# Side-chain swaps in a nanobody designed against SixA

The target is the phosphohistidine phosphatase SixA from Acidobacteriota.

Target sequence: MEIYLLRHGIAEDKAPSGRDADRRLTEEGREKLRRVLKRAHAAGVRPSLILSSPLTRAVETAEIAAKELGYEDSIVRVDCLLPDASPPGIWAELRAHRKEESILMAGHEPLFSATVAWMLGSTHGMVEFKKAGLVRIDFETLGSEPRGVLQWMLTPKLA

Starting nanobody, numbered sequentially rather than by an antibody scheme: ELQLVESGGGLVQAGGSLTVSCAASGFTFDIFYMGWSRQAPGKERELVAMILPDVGKGYADTVEGRFTISRDNAKNTLYLQMNSLKPEDTAMYYCVALVRDPSSPRGTWHNYWGQGTQVTVSG

A model of the two together, with the target as the first chain:
């Protein structure tokens, strides 16, 4: 199974509402996301399922990913991708979708850096996500404990 | 049982600095990370800083460059140094740990939270 972790793009510093949950992507953030995702699409990225944190900036990131990757199904919003969630909660959600061929998740730091480290069983390093950063990890099985293989990381600078 | 006790909260002026502490005791679990979450009234809880022992540190974009997480293993104490404080940093600050119960054959992962310490930034 192919697992993609996508950190949300650059968001405004404050929403007009004053609520963090309502912060939207900036136009720069949207443009950088499109560049990353167009390159991912050209490399053959085709998620069968897109999951998103329910926060506006993550949902907007997932919507751009759906458009650029040719994904036509609904984006599924899940609380296990909220900033206060945990890597085991994300893993449990992925295991509930074990029949999918590829899953893309839109979410946040520092949760995604912790999740990648946990999924790789790392004791000596971690992947640091840039905004609009995209990481691919492959799993042979979705067992009770993850042991994934990091395939690549794509950032706006490299796109 | 793992117990996390926060201290060091208080009232501080905007632009000021404050350090909060978390004393950890009763360790019978493998700790994957420790961190700081915060929650202001009517807002969702946010993990703002975390440390993976012997691996590295991570920060939310709202605090990066202003907050520093550290750990004193000899005292089993986690710290959050908060500089350049803003009114938006006003929240209850909770110590959190992601731990695995080593007595379980498959290992169940749990988040443990402390009671919190209040940080109020005026001005």
């Amino acid at each position: 199974m192919e697992i993609y972790l996508l950190r949300h793009g650059i968001a405004e510093d404050k929403a007009p509402s004053g609520r963090d949950a309502d912060r939207r992507l900036t136009e720069e953030g949207r443009e950088k996301l499109r560049r990353v995702l167009k390159r991912a699409h050209a490399a053959g990225v085709r998620p069968s399922l897109i999951l998103s944190s329910p926060l506006t900036r993550a949902v907007e990131t997932a919507e751009i990913a759906a458009k650029e990757l040719g994904y036509e199904d609904s984006i599924v919003r899940v609380d296990c991708l909220l900033p206060d969630a945990s890597p085991p909660g994300i893993w449990a959600e992925l295991r509930a979708h074990r029949k999918e061929e590829s899953i893309l998740m839109a979410g946040h730091e520092p949760l995604f850096s912790a999740t990648v480290a946990w999924m790789l069983g790392s004791t000596h390093g971690m992947v640091e996500f840039k905004k609009a950063g995209l990481v691919r990890i492959d799993f042979e099985t979705l067992g009770s404990e993850p042991r994934g293989v990091l395939q690549w990381m794509l950032t706006p600078k490299l796109a | 049982e793992l117990q996390l006790v926060e201290s060091g909260g208080g009232l501080v002026q905007a632009g000021g600095s404050l350090t909060v502490s978390c004393a950890a005791s009763g360790f019978t679990f493998d700790i994957f990370y420790m961190g700081w979450s915060r929650q202001a009234p009517g807002k969702e809880r946010e993990l703002v800083a975390m440390i993976l022992p012997d691996v590295g540190k991570g920060y939310a974009d709202t605090v990066e460059g202003r907050f520093t997480i550290s750990r004193d293993n000899a005292k089993n104490t986690l710290y959050l140094q908060m500089n350049s404080l803003k009114p938006e940093d006003t929240a209850m600050y909770y110590c959190v740990a992601l731990v695995r119960d080593p007595s379980s054959p498959r290992g169940t992962w749990h988040n443990y939270w402390g009671q919190g310490t209040q940080v109020t930034v005026s001005g």

All structures and effects described here come from computation, and none was measured at the bench.

## Variant 1: G58→M

Swapping the binder's CDR2 glycine for methionine gives a far lower predicted affinity than the starting design, which is our first reference. G58 only grazes target P110, and with methionine there the binder has no reliable placement on the target. That leaves no new contacts to inspect, but a long side chain may simply be hard to fit here. The swap is dropped.

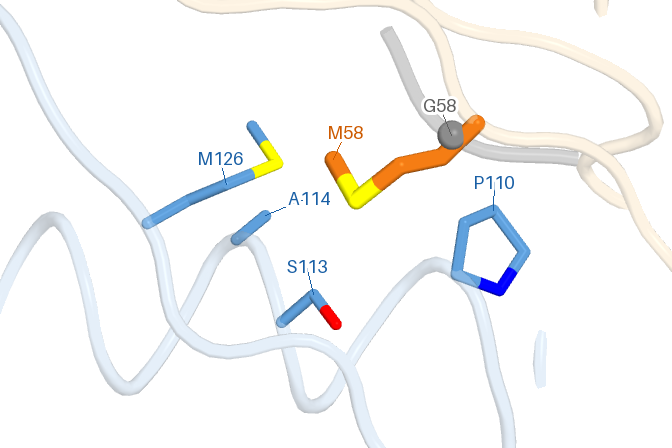
G58→M near target P110, S113, A114 and M126, with the old side chain in gray, the new one in orange and target residues in blue. The close-ups each come from a single predicted structure, whose polar contacts are dashed; a bond that most other predictions lack is treated as absent in the text.

## Variant 2: L98→W

Tryptophan at position 98 in CDR3 has a negative predicted effect. The leucine rests against target P87 and P88, whereas the tryptophan only brushes S86. CDR2 also rearranges: binder V55 leaves target T123, G125 and M126, while binder M50 and L52 reach M126 and D54 hydrogen bonds to target H124. A compact aliphatic group probably fits the two proline rings better than a broad, rigid indole does. L98 stays.

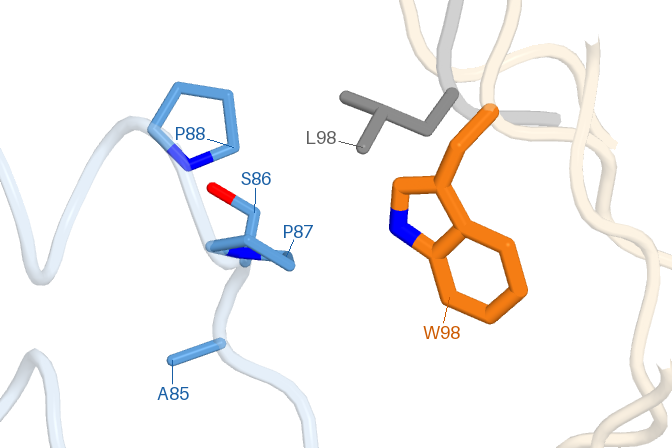
L98→W beside target A85, S86, P87 and P88.

## Variant 3: F32→V

With valine replacing F32 in CDR1, predicted affinity is far lower. The phenylalanine lies against A117 and W118 on a target helix, and the valine variant yields no trustworthy model of the complex. Valine is hydrophobic too, but it is likely too short to cover this patch. The reference is unchanged.

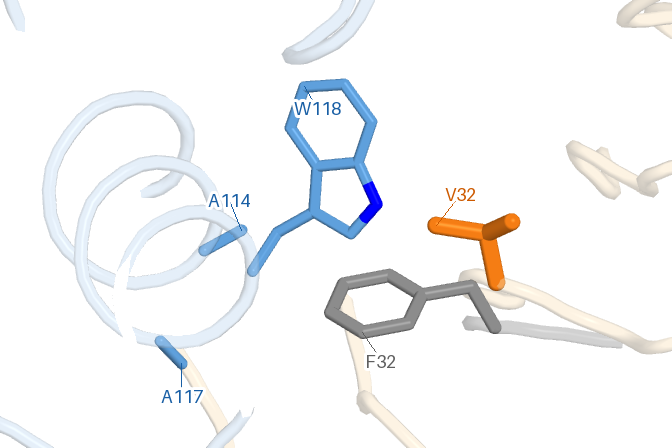
F32→V with target A114, A117 and W118.

## Variant 4: Y33→W

The predicted effect of exchanging CDR1 tyrosine 33 for tryptophan is negative. Y33 spans target P87 and A114, while W33 keeps only A114. Elsewhere, binder F32 gains target S122 and T123 and binder L52 gains M126, but V55 loses T123 and the salt bridge from binder R100 to target E145 disappears. Tyrosine seems better shaped to bridge the two helical segments, and it is kept.

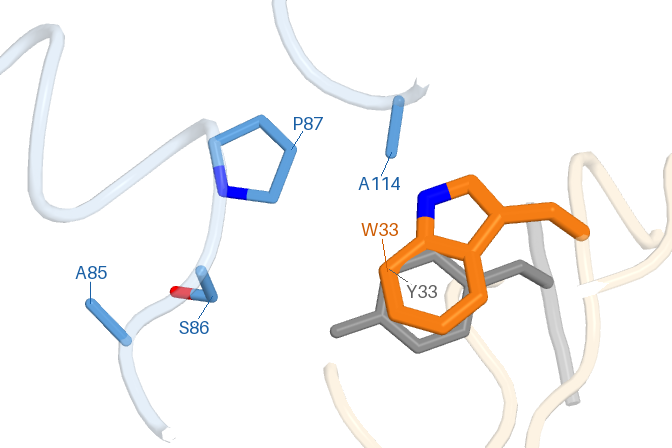
Y33→W among target A85, S86, P87 and A114.

## Variant 5: F32→I

Isoleucine at CDR1 position 32 lowers predicted affinity. It still touches target W118 but gives up the contact that phenylalanine makes with A117. In CDR2, V55 comes away from target T123, G125 and M126, and D54 gains a hydrogen bond to target H124. The penalty is milder than with valine, which suggests that extra hydrophobic bulk partly substitutes for the ring. F32 remains.

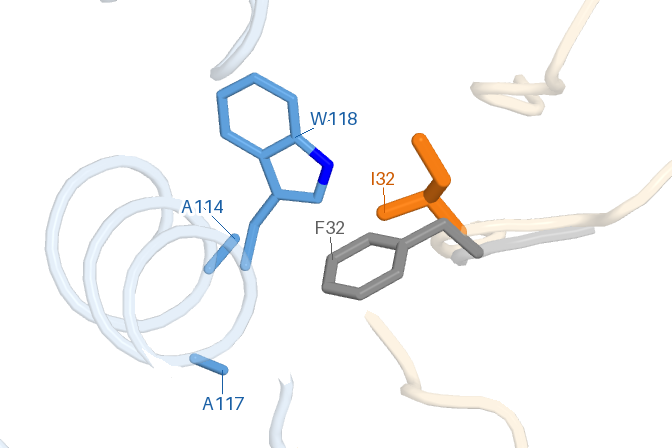
F32→I facing target A114, A117 and W118.

## Variant 6: N111→R

Arginine in place of CDR3 asparagine 111 gives a higher predicted affinity. The asparagine hardly reaches target S86. The arginine lies along A85 and S86 and hydrogen bonds to the backbone of D84 and A85 in the same target loop. Its length and its guanidinium donors plausibly let it use carbonyl oxygens that a short amide cannot reach.

Other contacts shift too: binder F32 and P53 meet target T123 and binder L52 meets M126, while V55 releases T123, G125 and M126. N111→R is carried forward as the new reference.

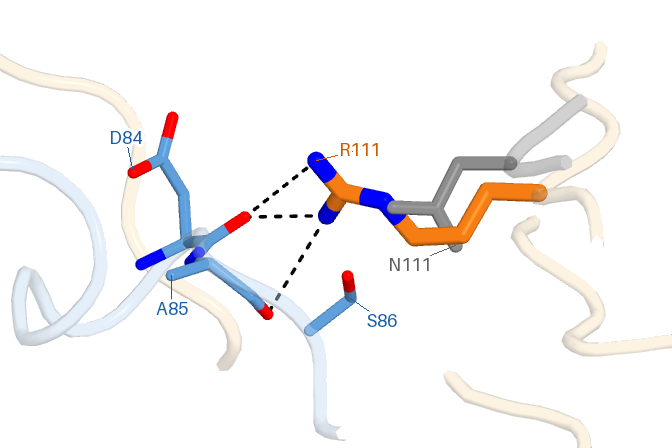
N111→R alongside target D84, A85 and S86.

## Variant 7: F32→Q

Putting glutamine at CDR1 position 32 has a strongly negative predicted effect. In the reference, F32 contacts target A117, W118 and T123, but with glutamine no convincing bound arrangement emerges. A flexible polar amide is presumably a poor partner for an alanine methyl and a tryptophan ring. The swap is discarded.

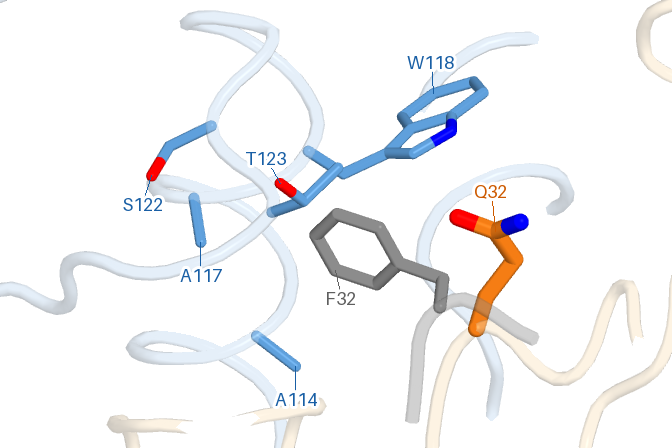
F32→Q with target A114, A117, W118, S122 and T123.

## Variant 8: L52→F

Predicted affinity is lower when CDR2 leucine 52 becomes phenylalanine. The ring keeps the leucine's contact with target M126 and adds A114 and A117, while neighboring binder P53 loses target T123. These contacts do not readily explain the drop, but they show that touching more residues need not mean a better fit. The reference keeps L52.

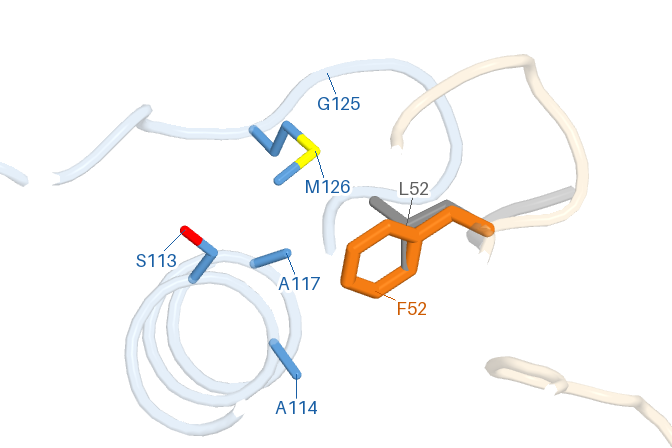
L52→F near target S113, A114, A117, G125 and M126.

## Variant 9: G58→S

For serine at CDR2 position 58, the predicted effect is negative. Locally it looks attractive, since the hydroxyl hydrogen bonds to target E109 and the glancing contact with P110 becomes real packing. Binder V55 also regains target G125. However, binder F32 and P53 both lose target T123, and Y33 loses target P87. Even a small side chain may nudge the binder enough to spoil contacts elsewhere, so G58 stays.

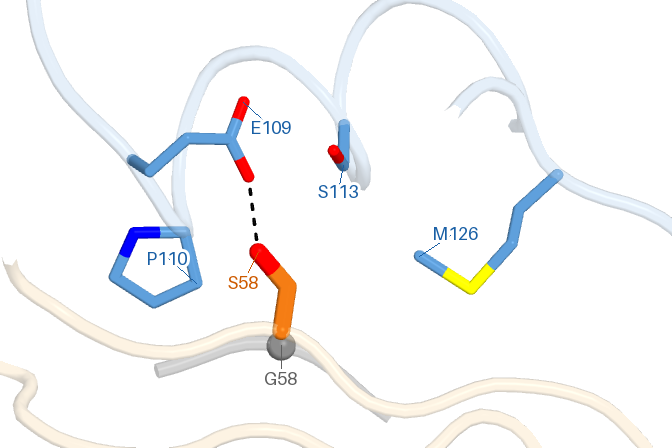
G58→S beside target E109, P110, S113 and M126.

## Variant 10: G58→M

The CDR2 methionine swap, this time on the reference carrying R111, makes predicted affinity far lower. Glycine sits just within reach of target P110, and replacing it again leaves the complex without a dependable structure. The added CDR3 contacts evidently do not compensate, and the reference stands.

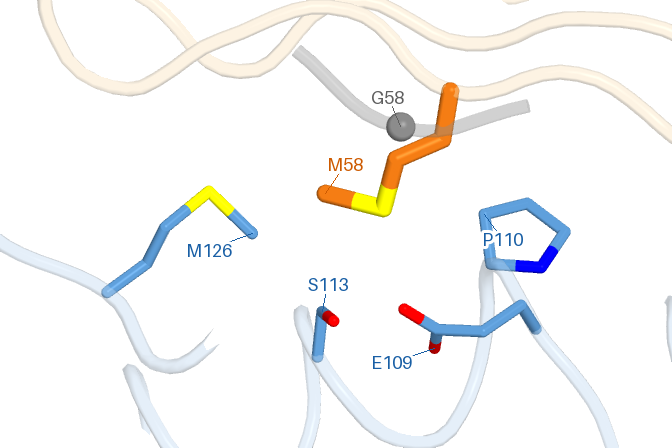
G58→M with target E109, P110, S113 and M126.

## Variant 11: G58→Q

Glutamine at the same CDR2 position has a large negative predicted effect. Where glycine allows a light touch on target P110, glutamine leaves the binding mode unresolved. It is about as long as methionine but polar, so their shared outcome points toward size more than polarity. The swap is not kept.

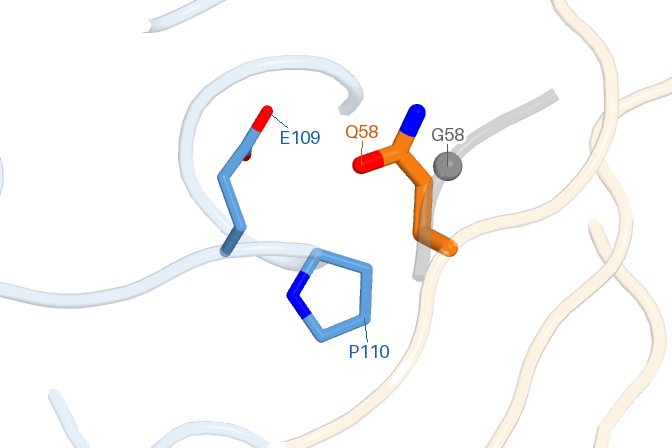
G58→Q next to target E109 and P110.

## Variant 12: P53→S

Changing CDR2 proline 53 to serine has a positive predicted effect. The proline sits against target T123, whereas the serine only skims T123 and H124. Binder F32 also loses T123, L52 loses target M126, and D54 loses a hydrogen bond to target H124.

The contacts therefore do not account for the gain. One possibility is that removing proline's backbone constraint lets the loop relax. P53→S joins N111→R in the reference.

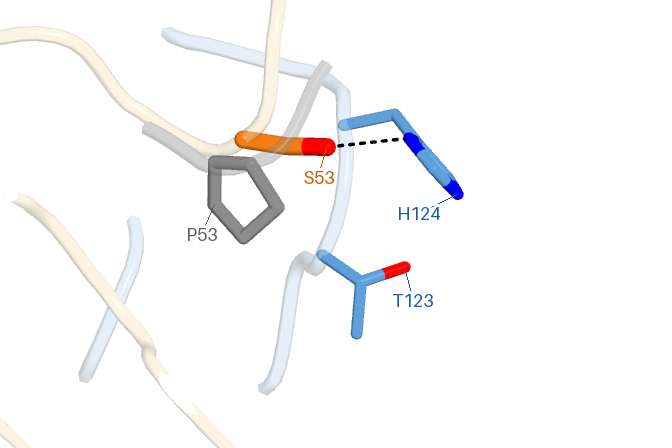
P53→S beside target T123 and H124.

## Variant 13: F32→D

With aspartate at CDR1 position 32, predicted affinity is much lower. The reference phenylalanine covers target A117 and W118, while the aspartate variant cannot be placed with any certainty. Burying a carboxylate on a nonpolar patch means stripping off its water without supplying a partner, which probably adds to the cost of losing the ring. F32 is retained.

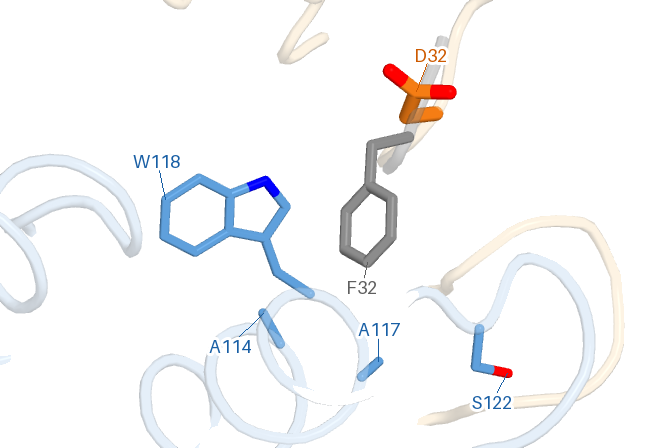
F32→D near target A114, A117, W118 and S122.

## Variant 14: R100→H

Histidine in place of CDR3 arginine 100 leaves predicted affinity essentially unchanged. R100 forms a salt bridge with target E145, which the shorter, mostly neutral histidine scarcely reaches. The bridge appears to contribute little, as is common when water competes for both charges. With no gain to carry forward, the reference keeps R100.

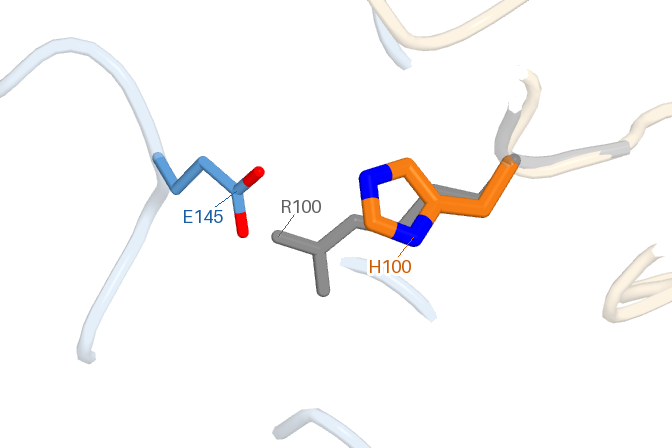
R100→H opposite target E145.

## Variant 15: M50→Y

The predicted effect of tyrosine at CDR2 position 50 is strongly negative. Methionine nestles against target P110 and A114. Tyrosine instead contacts E109 and P110, and the whole binder docks differently. A flexible methionine can likely follow this helical surface in a way that a rigid ring cannot without displacing the binder. M50 stays.

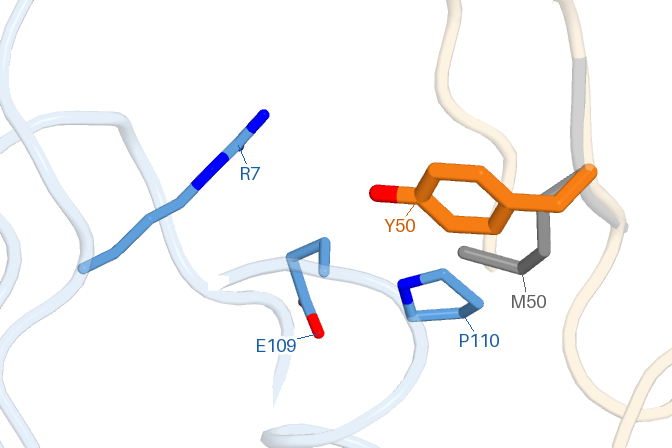
M50→Y with target R7, E109 and P110, showing the old binder superimposed on the new pose.

## Variant 16: G58→W

Tryptophan at CDR2 position 58 gives a much lower predicted affinity. In the current reference, glycine lightly touches target P110 and M126, and with tryptophan no credible complex forms in the model. This is consistent with a site that has little room to spare. The reference is unchanged.

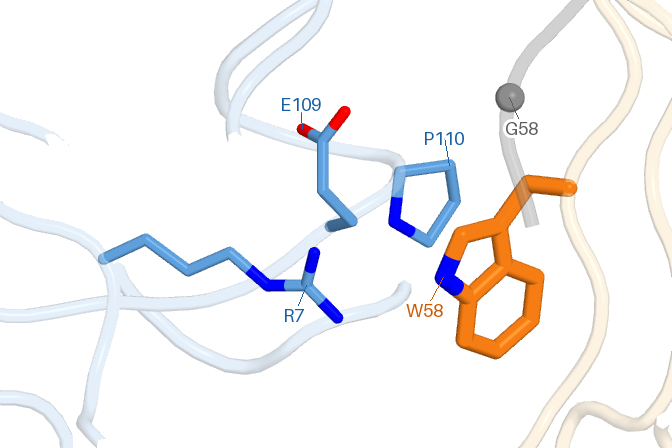
G58→W near target R7, E109 and P110.

## Variant 17: G58→L

When CDR2 glycine 58 becomes leucine, predicted affinity is far lower. Leucine turns glycine's faint contacts with target P110 and M126 into packing and adds S113. Binder S53 gains a hydrogen bond to the target T123 backbone, and framework D61 trades its salt bridge with target R23 for bridges to R7 and K131.

Meanwhile, binder E64 loses its bridge to R7 and Y33 loses target P87, as it does with serine at 58. The likely reading is that making room for leucine disturbs how the rest of the binder sits. The swap is dropped.

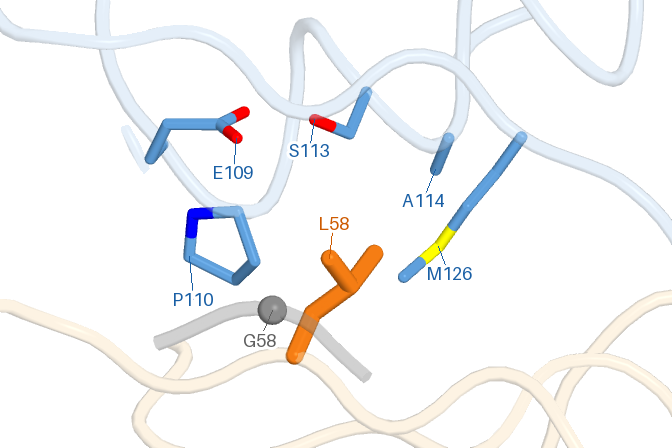
G58→L among target E109, P110, S113, A114 and M126.

## The resulting design: P53→S/N111→R

The best design of the series carries P53→S/N111→R. Its predicted affinity is far higher than that of the starting nanobody, and its modelled interface is moderately confident.

Final sequence: ELQLVESGGGLVQAGGSLTVSCAASGFTFDIFYMGWSRQAPGKERELVAMILSDVGKGYADTVEGRFTISRDNAKNTLYLQMNSLKPEDTAMYYCVALVRDPSSPRGTWHRYWGQGTQVTVSG

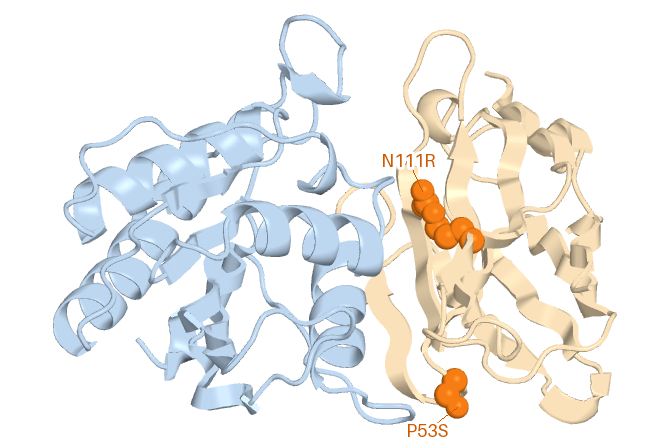
The whole final complex, with the target in pale blue, the binder in pale orange and the side chains changed by P53→S/N111→R as orange spheres.

## What SixA wants from a binder

The predictions favor a hydrophobic core laid over the target's helical residues. Binder F32 covers target A117 and W118, Y33 bridges P87 and A114, M50 fits against P110 and A114, and L98 meets P87 and P88. Position 32 does best with its aromatic ring, as smaller hydrophobic, polar and charged replacements all lower predicted affinity. Binder L47 on target P110 and binder W109 on target P88 and W118 complete this surface, though neither is varied here.

Around that core, the predictions favor a long hydrogen bond donor at binder position 111, where arginine reaches the target backbone at D84, and serine over proline at 53. The salt bridge from binder R100 looks dispensable. Framework R45, D61, E64 and E88 pair with target D84, R23, R7 and K14, respectively, but their contributions are untested.

The swaps to avoid are mostly those that strip the ring from 32 or add bulk to the core. Larger aromatics at binder positions 33, 50, 52 and 98 all have negative predicted effects. At 58, every side chain tried lowers predicted affinity, even when it makes new contacts, so the predictions favor leaving glycine facing target P110.